# Fitting an antibody to a mixed charged and nonpolar surface

The site on our target, an anti-sigma factor antagonist from Amycolatopsis, places acidic and basic side chains beside nonpolar patches, across helices and loops. A binder has to cover those patches while leaving nearby charges and backbone groups with partners or water.

Target sequence: MSQPPGSLKLETTWPQDGLAVVVVGGDLDMLTAPRLRGVLDELLARSPKAIVVDLTSVEFLGSAGLAALMRAHEQAGDVRLRIVAPAREVHRAFTVTGLDEVLALYPTREAALTAV

Starting antibody Fv: VH: EVQLQQSGPELVQPGASVKISCKTSGYTITDFAMHWVKQSHGKSLEWIGGILDGLGFTSYKQSFKDKATLTVDKSSSTAYMELNSLTSEDSAVYYCATGGFLYWGQGTLVTVSA VL: DILLTQSPAILSVSPGERVSFSCRASQSLYKRLHWFQQRINGSPRLLIEYASYRLSGIPSRFSGSGSGTDFTLTINSVESEDIADYYCQQLLTKPKTFGSGTKLEIK

All structures here are modelled, and each change in binding is a computer's estimate rather than a measurement. Numbering runs sequentially along each chain. Antibody residues are labelled heavy-chain or light-chain, and the residues they contact belong to the target. Each candidate is compared with the parent, the best design so far.

## 1. Light-chain Y30F + Y53D

Light-chain Y30, in CDR-L1, rests against target P107 and T108, and light-chain Y53, in CDR-L2, against R88.

Predicted affinity is lower. Light-chain F30 keeps only P107, and light-chain D53 forms a salt bridge with R88. Elsewhere, heavy-chain H35 and S59 lose target E101. An added ion pair need not improve the whole interface.

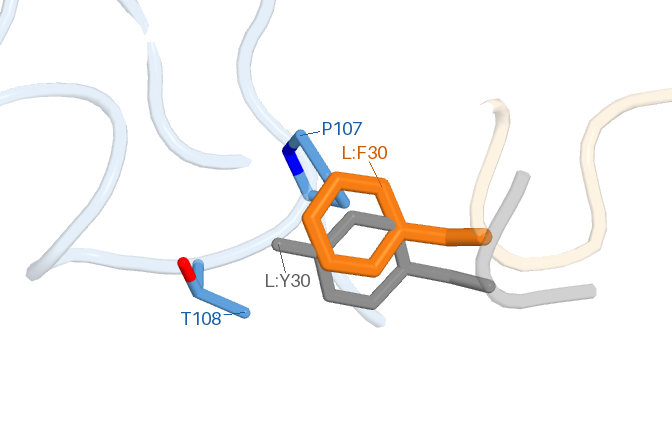
Light-chain Y30F near target P107 and T108, with the old side chain gray, the new one orange and the target blue. Each close-up shows one of several predicted models, with close polar atoms joined by dashes; some don't hold up in repeat predictions, and the text doesn't count them.

## 2. Heavy-chain A33G + light-chain R32W

Heavy-chain A33, in CDR-H1, makes a backbone-to-backbone hydrogen bond with target T97. Light-chain R32, in CDR-L1, hydrogen-bonds to H91 and the A85 backbone and packs against H91 and P107.

The calculation strongly favors this pair, which becomes the parent. Heavy-chain G33 keeps the backbone bond, while light-chain W32 spreads over H91, L105, Y106 and P107. A broad ring plausibly suits this largely nonpolar patch, though either edit could supply the gain.

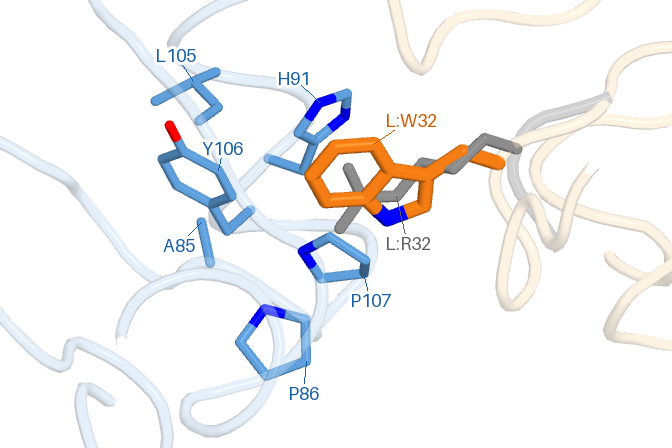
Light-chain R32W beside target H91, L105, Y106 and P107.

## 3. Heavy-chain L52Q + light-chain Y53Q

Heavy-chain L52, in CDR-H2, lies against target G98 and L99, and light-chain Y53 against R88.

The pair is disfavored by the calculation. Heavy-chain Q52 trades its packing for a hydrogen bond to the T97 backbone, and light-chain Q53 stays on R88. Light-chain K94 also loses its bonds to E101. The new polar contact may not repay these losses.

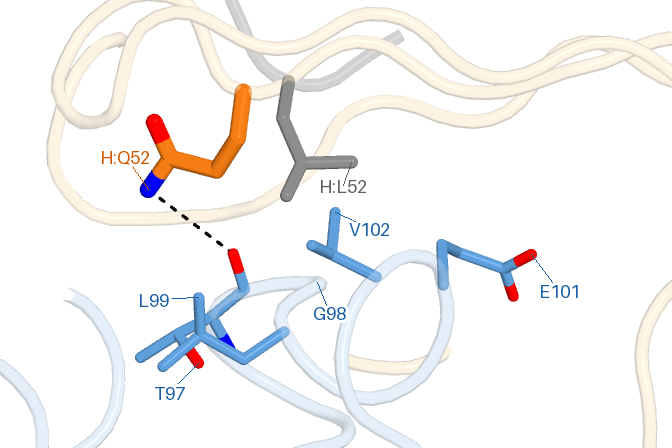
Heavy-chain L52Q near target T97, G98 and L99.

## 4. Heavy-chain L55I + G99A

Heavy-chain L55, in CDR-H2, contacts target M70, while heavy-chain G99, in CDR-H3, only grazes V96.

Predicted affinity is higher, and both edits are carried forward. Heavy-chain I55 lightly touches M70, L99 and V102, and heavy-chain A99 brushes T95 and V96. Heavy-chain W47 gains packing on E101. These modest changes do not clearly explain the gain.

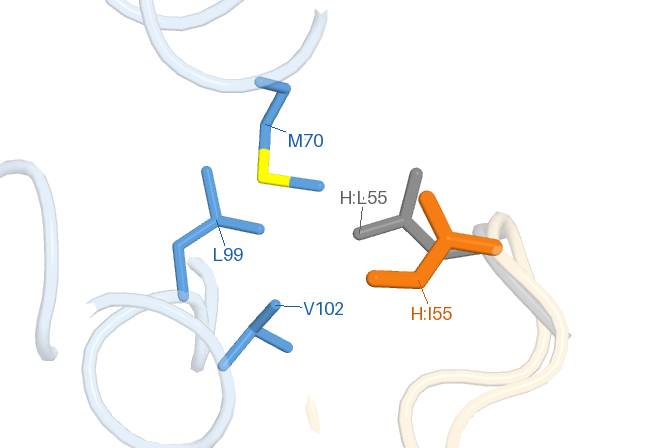
Heavy-chain L55I among target M70, L99 and V102.

## 5. Heavy-chain S59K + light-chain W32V

Heavy-chain S59 makes marginal contact with target E101. Light-chain W32 covers H91 and L105 through P107.

Predicted affinity is about unchanged, so the parent stays. Heavy-chain K59 forms a salt bridge with E101, and light-chain K94 gains backbone bonds to D100 and L103, but light-chain V32 scarcely reaches H91. Polar gains may offset lost packing, or the tryptophan may matter less than its contacts suggest.

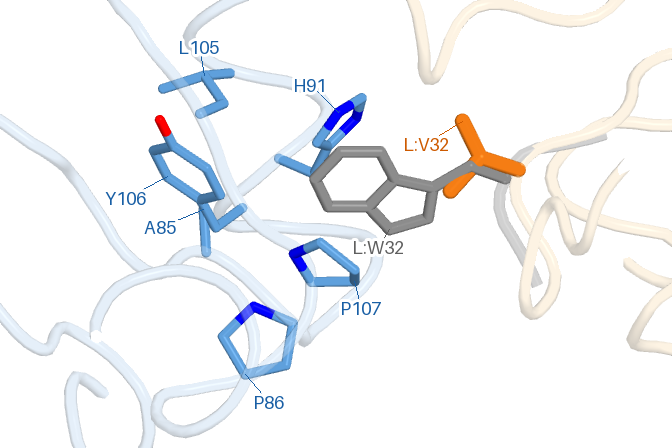
Light-chain W32V facing target H91, L105, Y106 and P107.

## 6. Heavy-chain L102F + light-chain Y50H

Heavy-chain L102, in CDR-H3, grazes target R92. Light-chain Y50, in CDR-L2, packs against R88, H91 and R92 and hydrogen-bonds to H91, T95 and the R92 backbone.

The calculation has no real preference. Heavy-chain F102 makes no stable contact. Light-chain H50 still packs on R88 and H91 and bonds to H91, so a polar ring may preserve enough of tyrosine's role.

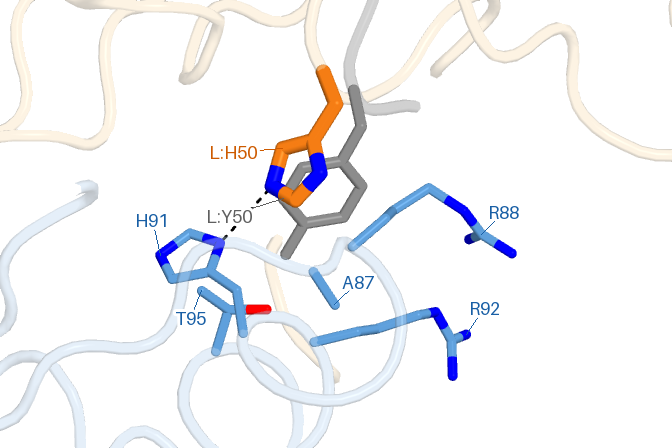
Light-chain Y50H beside target R88, H91, R92 and T95.

## 7. Heavy-chain G33K + L102I

Heavy-chain G33 holds the backbone bond to target T97, and heavy-chain L102 sits at the fringe of R92.

Predicted affinity falls sharply. Heavy-chain I102 remains peripheral. Heavy-chain K33 packs on G98 and E101 and forms a salt bridge with E101, but its backbone bond shifts to V96. Heavy-chain H35 and light-chain K94 lose contacts with E101, suggesting that the long side chain crowds an occupied region.

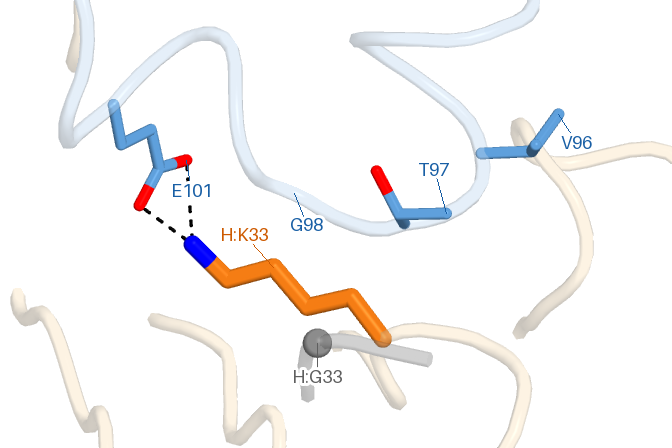
Heavy-chain G33K near target V96, T97, G98 and E101.

## 8. Light-chain Y30K + L91F

Light-chain Y30 contacts target P86 and P107, while light-chain L91, in CDR-L3, skims H91.

Predicted affinity hardly moves. Light-chain K30 lies against P107 and T108, and light-chain F91 packs more fully on H91. Both positions may be permissive, or the effects may cancel.

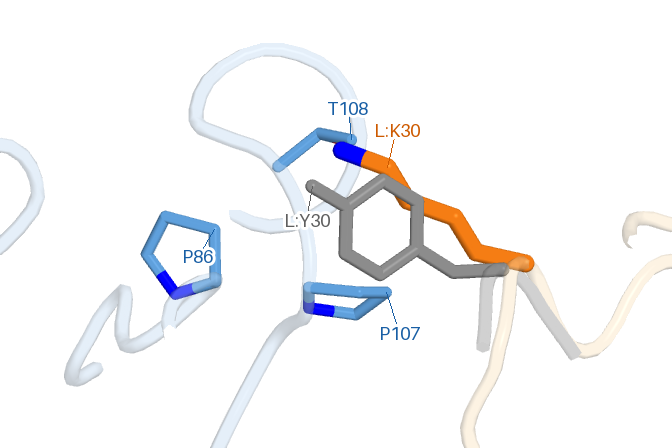
Light-chain Y30K near target P86, P107 and T108.

## 9. Light-chain Y50G + Y53R

Light-chain Y50 engages target R88, H91, R92 and T95, with light-chain Y53 alongside on R88.

This candidate is strongly disfavored by the calculation. Light-chain G50 offers only a backbone bond to R88. Light-chain R53 pairs with E89 but approaches the like-charged R92, and light-chain E49 loses its salt bridge to R88. Lost ring packing and charge repulsion probably both contribute.

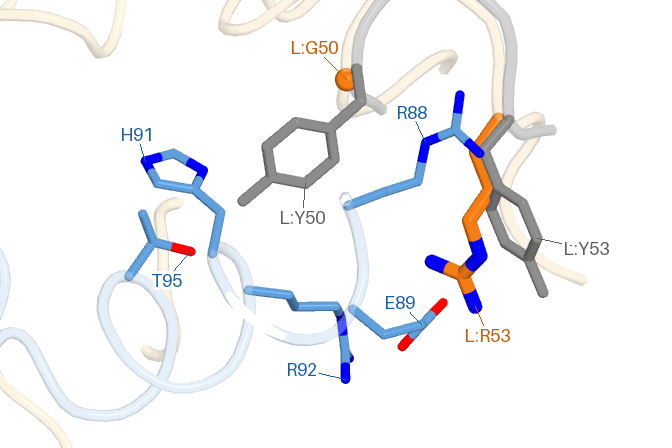
Light-chain Y50G + Y53R beside target R88, E89, H91 and R92.

## 10. Heavy-chain L52Y + light-chain Y50M

Heavy-chain L52 covers target G98 and L99. Light-chain Y50 both packs and hydrogen-bonds along the helix bearing H91.

Predicted affinity is much lower. Light-chain M50 packs on R88 and H91 without hydrogen bonds. Heavy-chain Y52 contacts G98 and E101, and the heavy-chain G33 backbone bond slips from T97 to V96. Either disturbance could be costly.

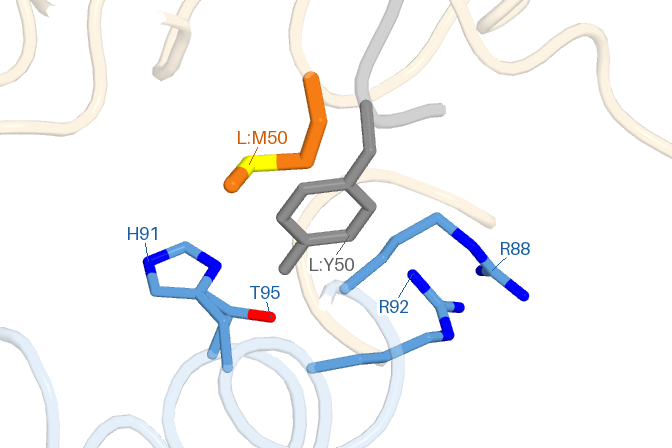
Light-chain Y50M against target R88, H91, R92 and T95.

## 11. Light-chain L92Y + K94R

In CDR-L3, light-chain L92 rests on target P107, and light-chain K94 packs against E101 and hydrogen-bonds to its backbone.

The calculation favors these edits, making this the new parent. Both replacements keep the same partners, and light-chain L91 gains packing on T95. Aromatic rings often sit well on proline, but the contacts leave the source of the gain uncertain.

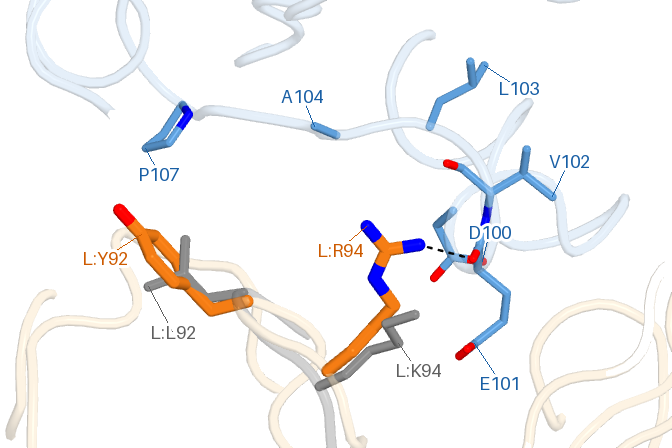
Light-chain L92Y + K94R near target E101 and P107.

## 12. Heavy-chain G100T + light-chain R94K

Heavy-chain G100, in CDR-H3, lightly touches target T95 and V96. Light-chain R94 packs on E101 and bonds to its backbone.

A large drop in predicted affinity follows. Light-chain K94 keeps those contacts, and heavy-chain T100 packs on V96. However, light-chain Y50 loses its bond to the R92 backbone, and light-chain L91 leaves T95. Branched threonine may disturb the local fit, although losing the arginine could also matter.

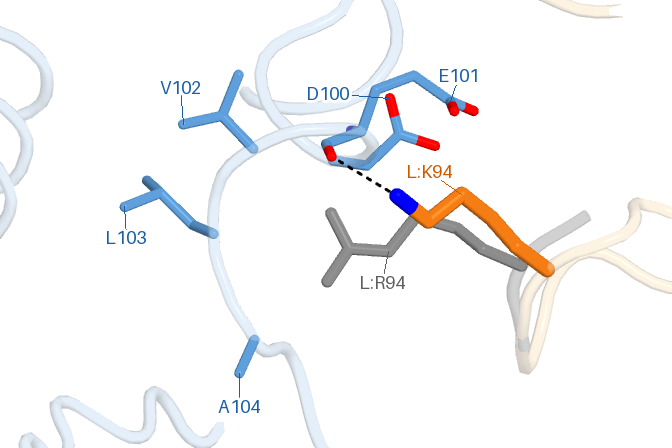
Light-chain R94K near target D100, E101 and L103.

## 13. Heavy-chain G100D + light-chain Y92T

Heavy-chain G100 again starts just within reach of target T95 and V96, with light-chain Y92 on P107.

Predicted affinity stays about level, and neither edit is kept. Heavy-chain D100 packs on V96 and forms a salt bridge with R92, while light-chain T92 nearly loses P107. The ion pair may compensate for reduced packing. Heavy-chain position 100 can evidently accommodate some side chains.

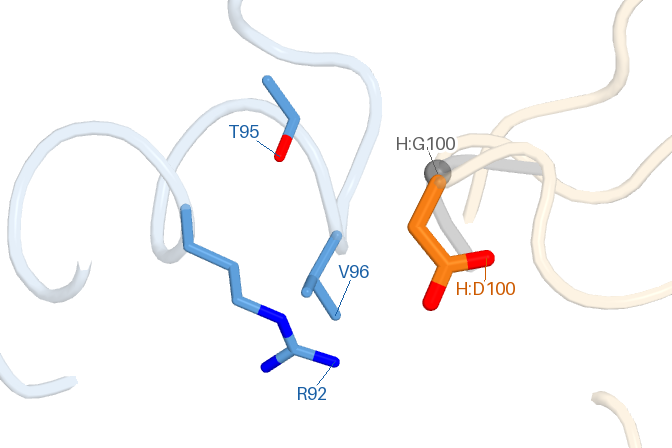
Heavy-chain G100D beside target R92, T95 and V96.

## 14. Light-chain Y50F + K96V

Light-chain Y50 hydrogen-bonds to target H91, T95 and the R92 backbone. Light-chain K96, in CDR-L3, forms salt bridges with D100 and E101.

Predicted affinity is far lower. Light-chain F50, lacking the hydroxyl, retains only packing on R88, and light-chain V96 barely reaches E101. Both edits remove polar partners, the likely cause, but their shares cannot be separated.

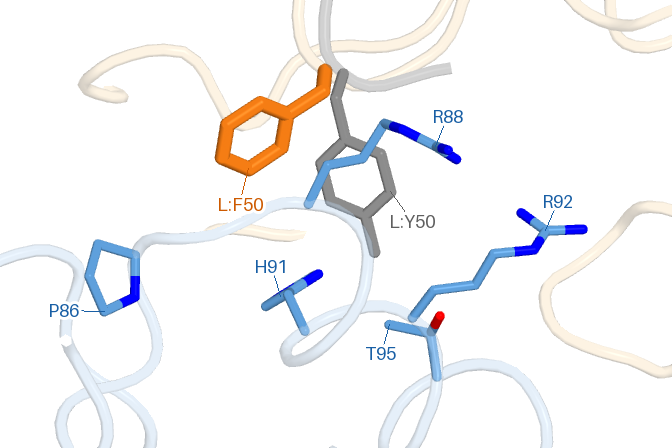
Light-chain Y50F near target R88, H91, R92 and T95.

## 15. Heavy-chain F32N + light-chain Y50W

Heavy-chain F32, in CDR-H1, packs against target V96, and light-chain Y50 spans R88, H91, R92 and T95.

The calculation disfavors the change. Heavy-chain N32 only brushes V96 and T97. Light-chain W50 packs on R88 alone, without hydrogen bonds, suggesting that a larger ring cannot reproduce tyrosine's geometry. Reduced cover of V96 may add to the cost.

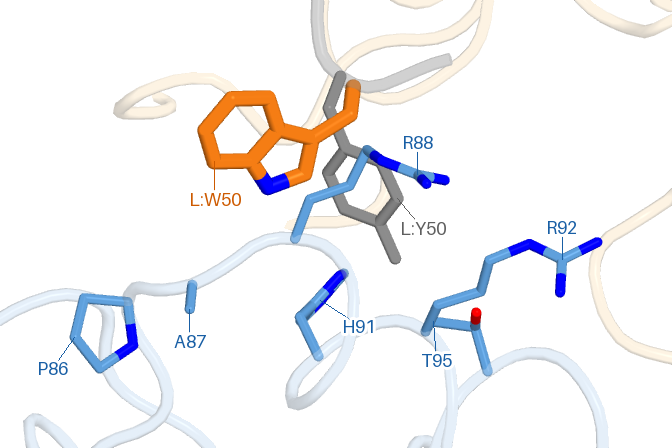
Light-chain Y50W beside target R88, H91, R92 and T95.

## 16. Heavy-chain L102S + light-chain Y50H

Heavy-chain L102 grazes target R92, which light-chain Y50 engages along with R88, H91 and T95.

Predicted affinity is lower. Heavy-chain S102 has no lasting contact. Light-chain H50 keeps R88 and its bond to H91, but no longer packs on H91. Histidine was tolerated in candidate 6, so the difference may reflect the serine or the changed parent.

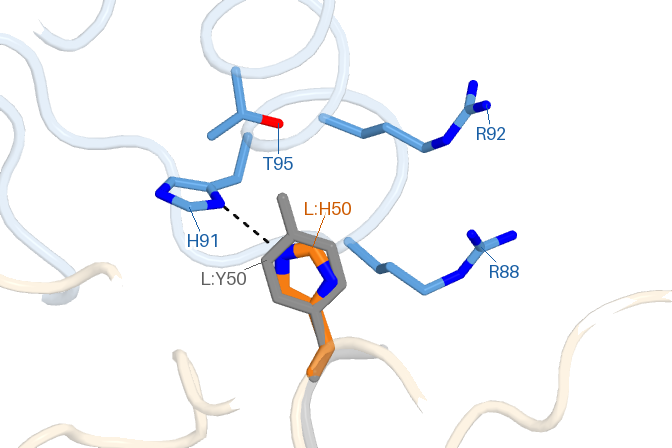
Light-chain Y50H near target R88, H91, R92 and T95.

## The resulting design

Candidate 11 is the best overall, with a confidently modelled interface and much higher predicted affinity than the start. It carries heavy-chain A33G + L55I + G99A and light-chain R32W + L92Y + K94R.

Final sequence: VH: EVQLQQSGPELVQPGASVKISCKTSGYTITDFGMHWVKQSHGKSLEWIGGILDGIGFTSYKQSFKDKATLTVDKSSSTAYMELNSLTSEDSAVYYCATAGFLYWGQGTLVTVSA VL: DILLTQSPAILSVSPGERVSFSCRASQSLYKWLHWFQQRINGSPRLLIEYASYRLSGIPSRFSGSGSGTDFTLTINSVESEDIADYYCQQLYTRPKTFGSGTKLEIK

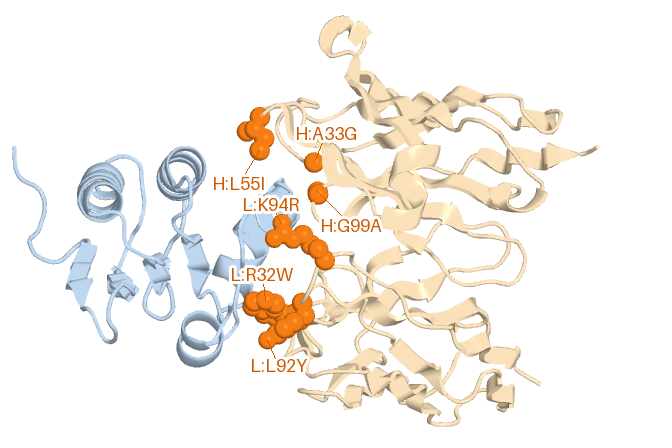
The final complex, with the target pale blue, the binder pale orange and side chains that differ from the start as orange spheres.

## What this target wants

Because edits came in pairs, individual preferences remain inferences. At target R88, H91, R92 and T95, the predictions favor a ring that also hydrogen-bonds, with light-chain Y50 making the fullest set of contacts and light-chain E49 pairing with the arginines. At target D100 and E101, they favor basic partners, light-chain R94 and K96.

Around target V96 through L99, the favored arrangement is a small residue at heavy-chain 33, its backbone bonded to T97, flanked by nonpolar heavy-chain F32 and L52. Aromatic light-chain W32 and Y92 suit the patch around target P107, although smaller residues were tolerated alongside new salt bridges.

The predictions argue against removing hydrogen bonding at light-chain 50, neutralizing light-chain 96, lengthening heavy-chain 33 or placing positive charge near target R92. They also warn against adding a salt bridge at the expense of contacts already in place.